# Reviewing a minibinder against a bacterial MmcQ/YjbR family protein

A phenylalanine sits on one of the helices of this site, beside a strand formed by the target's N-terminal segment. The target is a bacterial DNA-binding protein of the MmcQ/YjbR family, and the binder was a 76-residue miniprotein. Nothing was measured in the laboratory: all structures and binding effects were computational predictions.

Target sequence: MLGFLCSLEKVGSSKSLIHPTMPKKVDQLARVRKICFSLPEVTEVGAWGAPTFRIRSKMFAMYREDHHGDGRLGLWLKSTFDQQEALLEFDPIRFFKPAYVGPRGWIGLHLDKNSDEEVSFHVKEAYKLIAPRKLLEKFNI

Starting binder: MKILKMVALGEYIDEKRGGAQILELLVIVESDEGKSIYFLRLTIPKDKRVKFKSLKEMNEFLEKNRDEIEEKLNKL

Predicted structure:
């Protein structure tokens, strides 16, 4: 059905870390800001005691610490139910269902367990869900 | 590798590739090294474009072509 004339290419992949390294004192918020602000027209707005990242007032990301005292730093990202289900099945250690917005299809990323490339990819996917189509086309996103 | 799950993420037309249709998807695979997740683009030539009314229809198309996608993935 796909045949010779259809081609498949890898955009990215994620594998289990062979040697997980606990980064010494990483400024996770600065890391998240660098990634989010690499996308067009992103703004940061404080809400609910946390930095949120938005495009034209619509939120796609929230930087949030887990208030249960386990020290997990999380980035909550807009997603879809199908993507949420897939990511949680794939690696429930690196991904979690966030409070409040998780029932609406958002996904949580444990920032200390995801590479810059992985965080960047998921941030971009969240952004694409709410950014205007014309903006995505203009910047080839 | 064996595909465990596929999720359609979206589609677009790539004018720089002669109007090819690009399908974006994620796949979860299992191999002897464990589970991996791949983010993939499937390129469909302009003369073979498929019209999808929803992500559901795109997912159904991907499932119908699972074996070919798996074969192509294993050749990457």
């Amino acid at each position: 059905m796909l045949g010779f004339l259809c081609s498949l290419e890898k955009v990215g992949s994620s594998k289990s870390l062979i040697h997980p390294t606990m980064p010494k004192k990483v400024d996770q918020l600065a890391r998240v800001r660098k990634i989010c602000f690499s996308l067009p027209e992103v703004t940061e707005v404080g809400a609910w005691g946390a930095p949120t990242f938005r495009i034209r007032s619509k939120m796609f990301a929230m930087y949030r610490e887990d208030h249960h005292g386990d020290g997990r730093l999380g980035l909550w990202l807009k997603s879809t139910f199908d993507q949420q289900e897939a990511l949680l099945e794939f690696d429930p250690i690196r991904f979690f269902k966030p409070a409040y917005v998780g029932p609406r299809g958002w996904i949580g990323l444990h920032l200390d367990k995801n590479s810059d490339e992985e965080v960047s990819f998921h941030v971009k996917e969240a952004y694409k869900l709410i950014a205007p189509r014309k903006l995505l086309e203009k910047f080839n996103i | 590798m064996k595909i465990l799950k596929m999720v359609a993420l979206g589609e677009y037309i790539d004018e720089k590739r002669g109007g090819a249709q690009i399908l974006e998807l994620l796949v979860i695979v299992e191999s002897d090294e464990g589970k991996s997740i791949y983010f993939l683009r499937l390129t469909i030539p302009k003369d073979k474009r498929v019209k999808f009314k929803s992500l559901k229809e795109m997912n159904e198309f991907l499932e119908k072509n699972r074996d070919e996608i798996e074969e192509k993935l294993n050749k990457l």

In the starting model, the binder's third strand paired with the target's N-terminal strand. Its first two strands faced the target's helices, including that phenylalanine, Phe90, while its own helix covered target Leu2. Each step mutated the running best and was compared with it.

## Step 1: E24L and F61L

E24L with F61L was predicted to be very harmful. Binder Glu24 had formed a salt bridge with target Lys128, and binder Phe61 had rested on target Leu2. The mutant gave no reliable pose, so neither the lost charge nor the smaller side chain could be singled out. The starting design remained the running best.

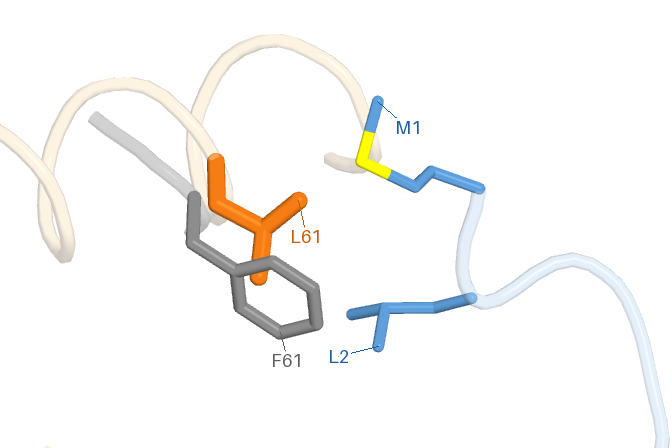
F61L near target Met1 and Leu2, with the old side chain gray, the new one orange and target residues blue. Each close-up shows one of several predicted models, with close polar atoms joined by dashes; the text counts only contacts that most of the models share.

## Step 2: S36D and L76I

The pairing of S36D and L76I was predicted to diminish binding and was dropped. Binder Ser36 had only grazed target Ser14, Lys15 and Phe90, as binder Leu76 had target Leu8 and Lys10. The mutant could not be placed confidently, and such faint contacts did not explain why.

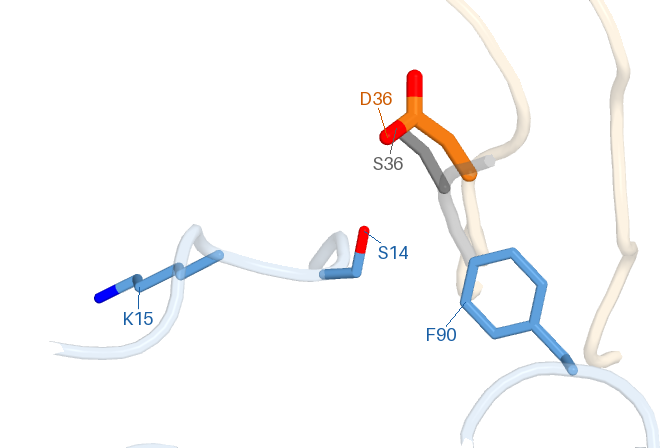
S36D with target Ser14, Lys15 and Phe90.

## Step 3: L42V

L42V was predicted to be harmless, but brought no gain and was not kept. On the binder's third strand, Leu42 had touched target Leu2 and Leu8, whereas the shorter valine met Leu5. Binder Thr43 gained a backbone hydrogen bond with target Cys6, while binder Ile44, Pro45 and Phe61 lost packing. These changes may have cancelled out.

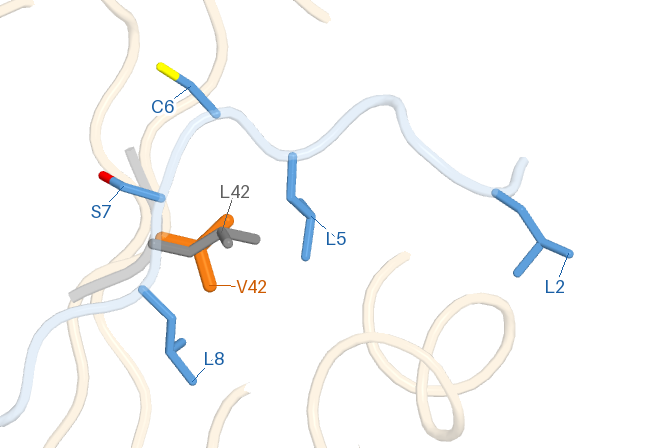
L42V with target Leu2 and Leu5 through Leu8.

## Step 4: Y38E

Y38E was predicted to be harmful and was discarded. Binder Tyr38 had lain against target Lys10 and Ser13. Glutamate hydrogen-bonded to Ser13 but made no salt bridge with the lysine, so it probably gave up the ring's broad contact for too little in return.

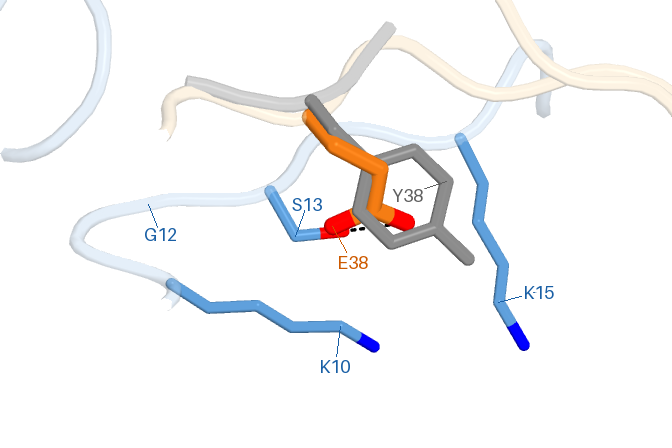
Y38E with target Lys10, Gly12, Ser13 and Lys15.

## Step 5: I28F

I28F was predicted to boost binding greatly and became the running best. From the binder's second strand, Ile28 had contacted target Ala86 and Phe90. Phenylalanine kept both and also reached Leu87, probably covering this hydrophobic patch more fully. Binder Leu4 and Tyr12 gained packing on target Phe90 and Arg133, respectively. Binder Glu24 switched from target Lys128 to Arg133, and the salt bridge from binder Lys5 to target Glu85 was lost.

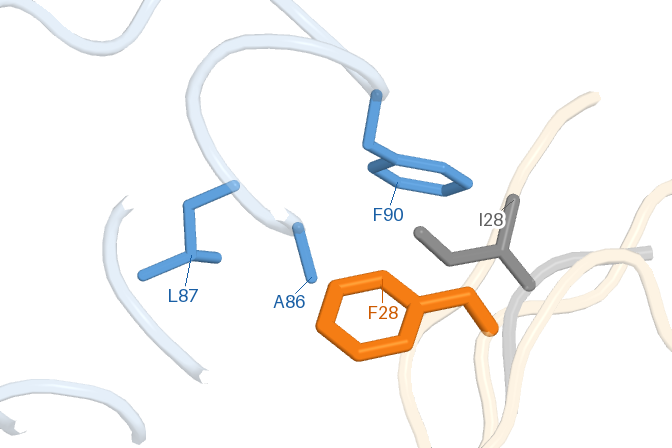
I28F with target Ala86, Leu87 and Phe90.

## Step 6: F39Y

F39Y was predicted to diminish binding, so phenylalanine stayed. Binder Phe39, on the pairing strand, had contacted target Val11, Phe121 and Lys128. Tyrosine preserved the backbone pairing and hydrogen-bonded to Lys128, but binder Leu26 lost its contact with target Glu125. The hydroxyl may have crowded its neighbors or been costly to remove from water, although the contacts did not settle this.

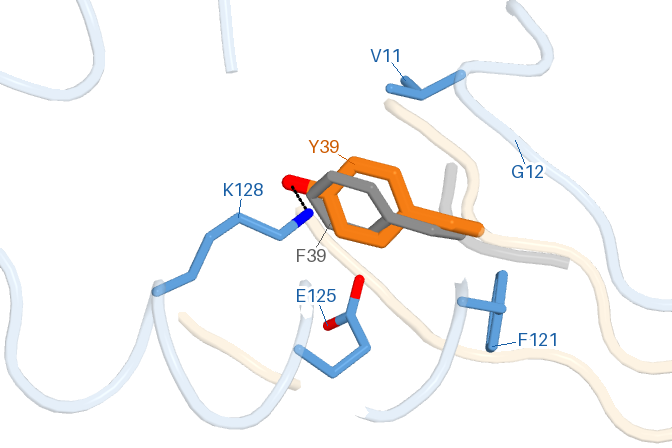
F39Y with target Val11, Gly12, Phe121, Glu125 and Lys128.

## Step 7: Y12H and L26I

Together, Y12H and L26I were predicted to be very harmful and were rejected. Binder Tyr12 had leaned on target Arg133, while histidine found no lasting partner. Binder Leu26 had spanned target Gln83, Phe121 and Glu125, and isoleucine retained only Phe121. Either loss of packing could have been responsible.

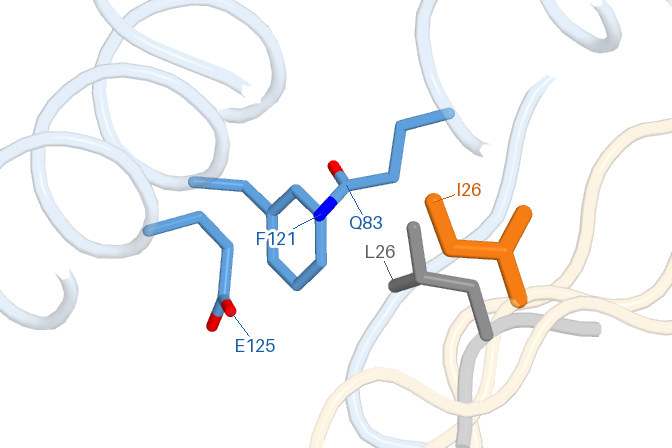
L26I with target Gln83, Phe121 and Glu125.

## Step 8: L42V and T43D

L42V combined with T43D was predicted to be helpful, and both were carried forward. The pose shifted, changing the strand pairing. Binder Thr43 had made a backbone hydrogen bond with target Ser7, whereas Asp43 paired with Gly3 and Phe4 and also touched Cys6. Binder residue 42 kept target Leu2 and exchanged Leu8 for Leu5, and binder Lys5 regained its salt bridge with target Glu85.

L42V alone had been neutral in an earlier design, which pointed to T43D or the combination. The benefit may have come from the new strand alignment more than from the added charge.

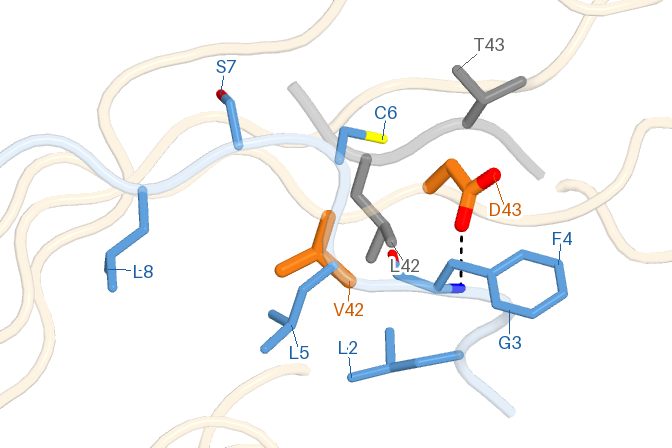
T43D and L42V with target Leu2 through Leu8.

## Step 9: E33S and R41E

E33S with R41E was predicted to diminish binding sharply and was dropped. Binder loop residue 33 brushed target Lys15 before and after, and binder residue 41 kept its hydrogen bonds with target Cys6 and Ser7. The contacts offered no explanation, though reversing the charge at 41 might have altered longer-range electrostatics.

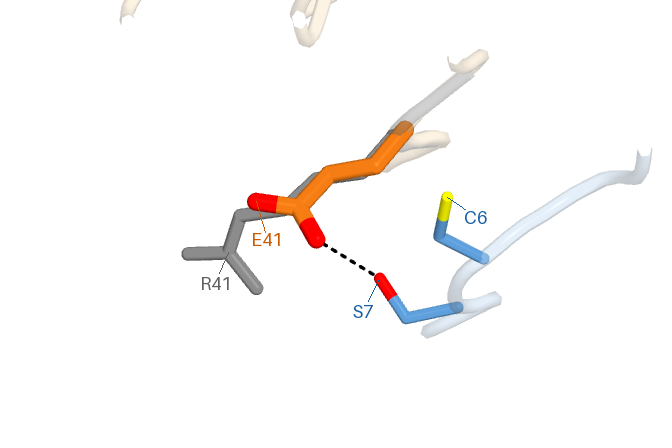
R41E with target Cys6 and Ser7.

## Step 10: F28D and S36A

F28D and S36A were jointly predicted to be very harmful, and neither was kept. Of the three target residues under binder Phe28, aspartate held Phe90 but lost Ala86 and Leu87. Binder residue 36 stayed marginal to the interface. The pose moved, breaking the salt bridge between binder Lys5 and target Glu85. A carboxylate on the hydrophobic patch was the likelier cause, though it was not tested alone.

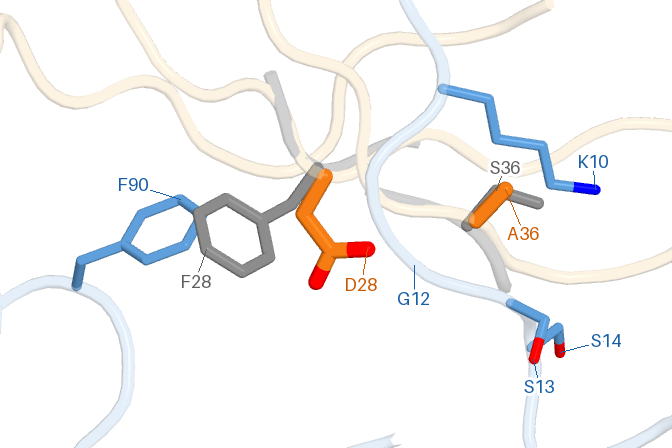
F28D and S36A with target Lys10, Gly12, Ser13, Ser14 and Phe90, the old binder laid onto the new pose.

## Step 11: L73K

L73K was predicted to be harmless, leaving the running best unchanged. On the binder's helix, Leu73 had only skimmed target Leu5 and Leu8. Lysine settled against Leu8, presumably through its hydrocarbon stem, while binder Lys72 lost target Leu5.

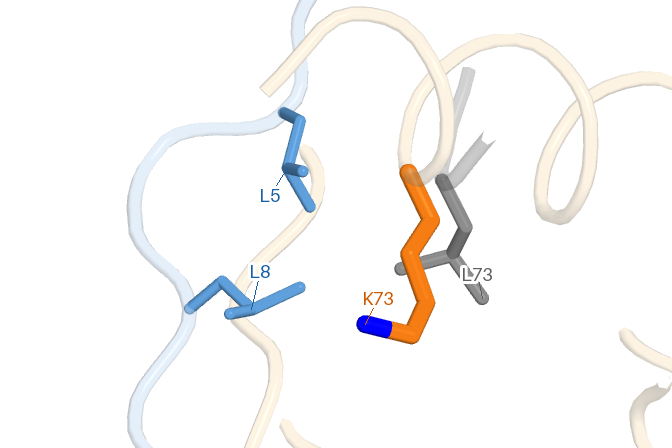
L73K with target Leu5 and Leu8.

## Step 12: K5D

K5D was predicted to diminish binding severely and was rejected. Lys5, on the binder's first strand, had formed a salt bridge with target Glu85 and lain across Ala86. Aspartate lost the bridge and scarcely reached Ala86. It also brought negative charge toward target Glu85 and Glu89, so repulsion probably added to the cost.

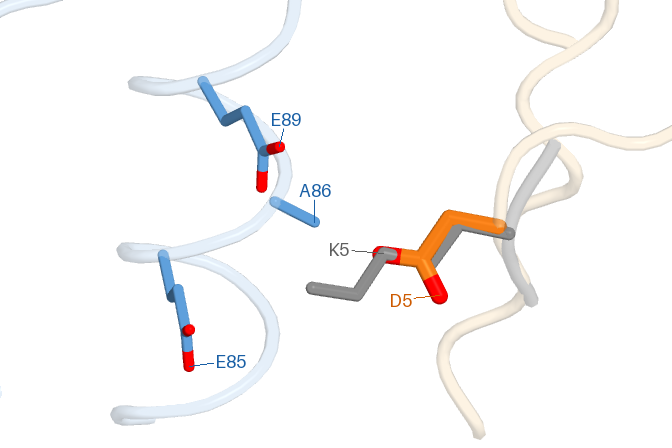
K5D with target Glu85, Ala86 and Glu89.

## Step 13: I37Y

I37Y was predicted to boost binding and became the running best. Binder Ile37 had paired with the backbone of target Val11 and Gly12 and touched Phe90. Tyrosine kept all of this, extended to Leu87, and both contacted and hydrogen-bonded to Glu118 and His122. A ring with a polar tip appeared to suit this spot, where hydrophobic and polar residues meet. Binder Lys5 also gained a salt bridge with target Glu89.

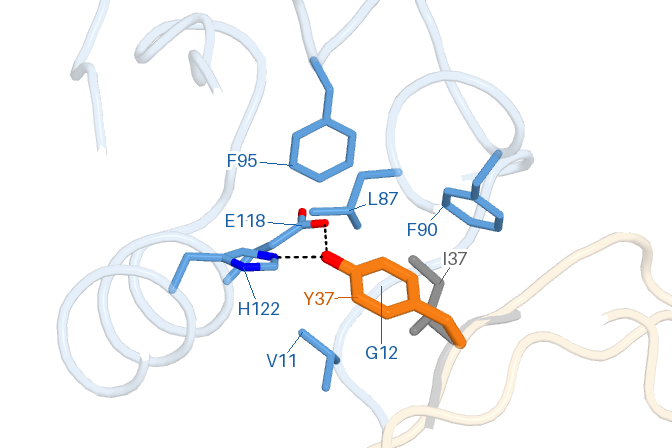
I37Y with target Val11, Gly12, Leu87, Phe90, Phe95, Glu118 and His122.

## Step 14: L26E and E33I

The L26E and E33I pair was predicted to be very harmful and was discarded. Binder Leu26 had rested on target Phe121. Glutamate stayed there and added a hydrogen bond to target Gln83, but binder Leu9 and Asn59 lost their contacts with target Gln83 and Asp82, respectively. Binder residue 33 still only brushed target Lys15. Placing a charge against Phe121 was a plausible but unproven cause.

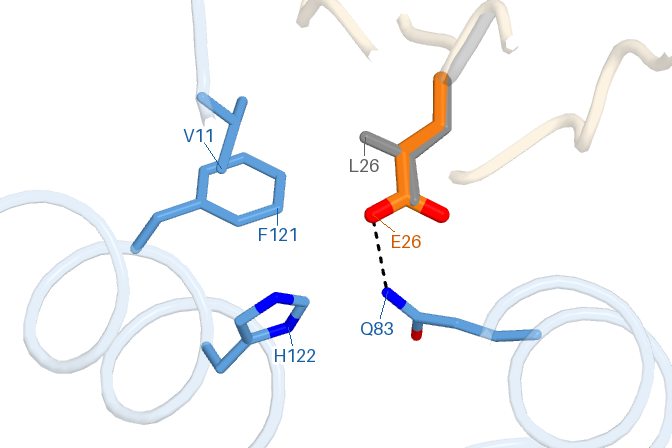
L26E with target Val11, Gln83, Phe121 and His122.

## Step 15: M6F and D43F

M6F with D43F was predicted to be harmless and was not adopted. Binder residue 6 had no persistent target contact in either form. Binder Phe43 still touched target Cys6 but lost the hydrogen bonds that Asp43 had made with Gly3 and Phe4. Aspartate therefore seemed dispensable in this design.

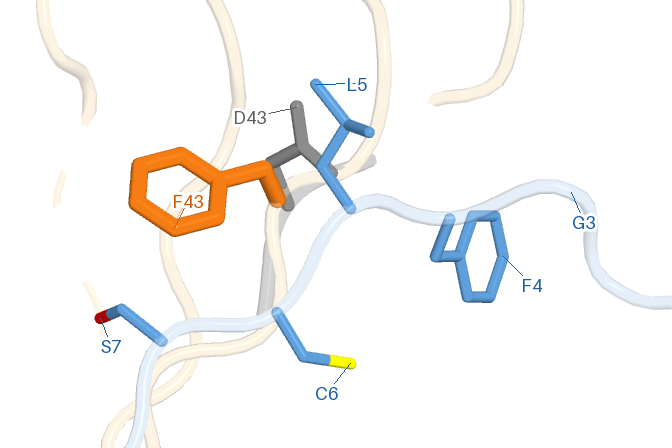
D43F with target Gly3 through Ser7.

## Step 16: Y38L and R41L

Y38L plus R41L was predicted to diminish binding and was dropped. Binder Tyr38 had covered target Leu8, Glu9 and Lys10, whereas leucine met Lys10 and Ser13. The backbone pairing of binder residue 41 slid from target Cys6 and Ser7 to Glu9, resembling the starting alignment, and binder Lys5 lost both salt bridges. The shift may have caused the decline, but could not be assigned to either mutation.

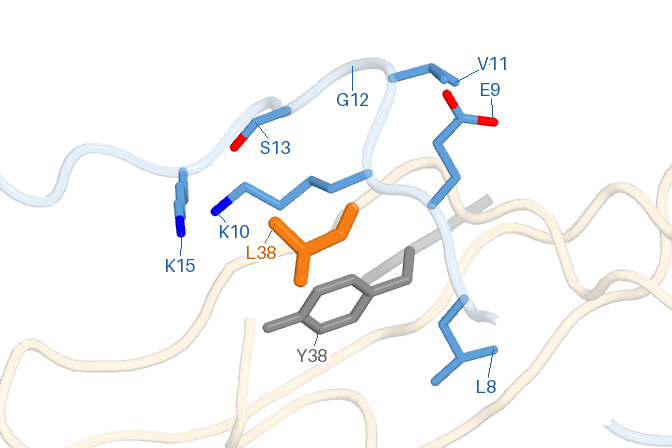
Y38L with target Leu8 through Ser13 and Lys15.

## Step 17: E68M and K72A

E68M and K72A together were predicted to be harmless, and the running best stood. On the binder's helix, methionine touched target Leu2 as Glu68 had, while alanine gave up most of Lys72's contact with target Leu5. That contact apparently contributed little.

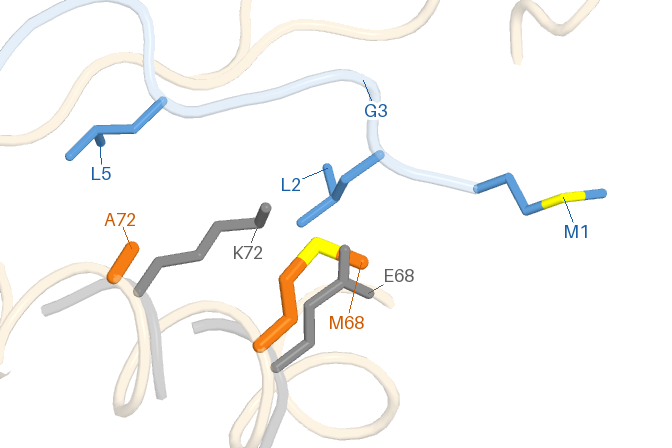
E68M and K72A with target Met1, Leu2, Gly3 and Leu5.

## The final design

The best design came from step 13 and carried I28F, I37Y, L42V and T43D. Its interface was modelled with confidence, and it was predicted to bind far better than the starting design.

Final binder: MKILKMVALGEYIDEKRGGAQILELLVFVESDEGKSYYFLRVDIPKDKRVKFKSLKEMNEFLEKNRDEIEEKLNKL

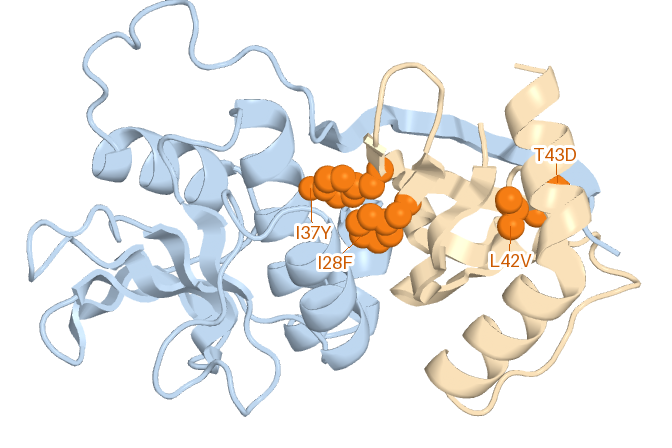
The final complex, with the target pale blue, the binder pale orange and side chains that differ from the start as orange spheres.

## What the target wants from a binder

The predictions favored a binder strand paired along target Gly3 to Ser14, with aromatic residues reaching the adjacent helices. Binder position 28 did best with phenylalanine over target Ala86, Leu87 and Phe90, and position 37 with tyrosine, which also reached target Glu118 and His122. Lysine at binder position 5 complemented target Glu85 and Glu89.

The predictions also favored keeping binder Tyr38 along the target strand and Phe39 against target Phe121. Binder Leu26 and Arg41 seemed worth retaining, although they were changed only in paired mutations. Binder Val42 and the helix covered target Leu2, Leu5 and Leu8, while binder positions 43, 68, 72 and 73 tolerated the substitutions tried.

The main things to avoid were acidic side chains at binder positions 5 and 38 and, less certainly, at 26, 28 and 41, along with a hydroxyl on the ring at 39. An added hydrogen bond was no guarantee of a predicted gain, and the most favorable single mutations both extended packing while keeping the residue's existing contacts.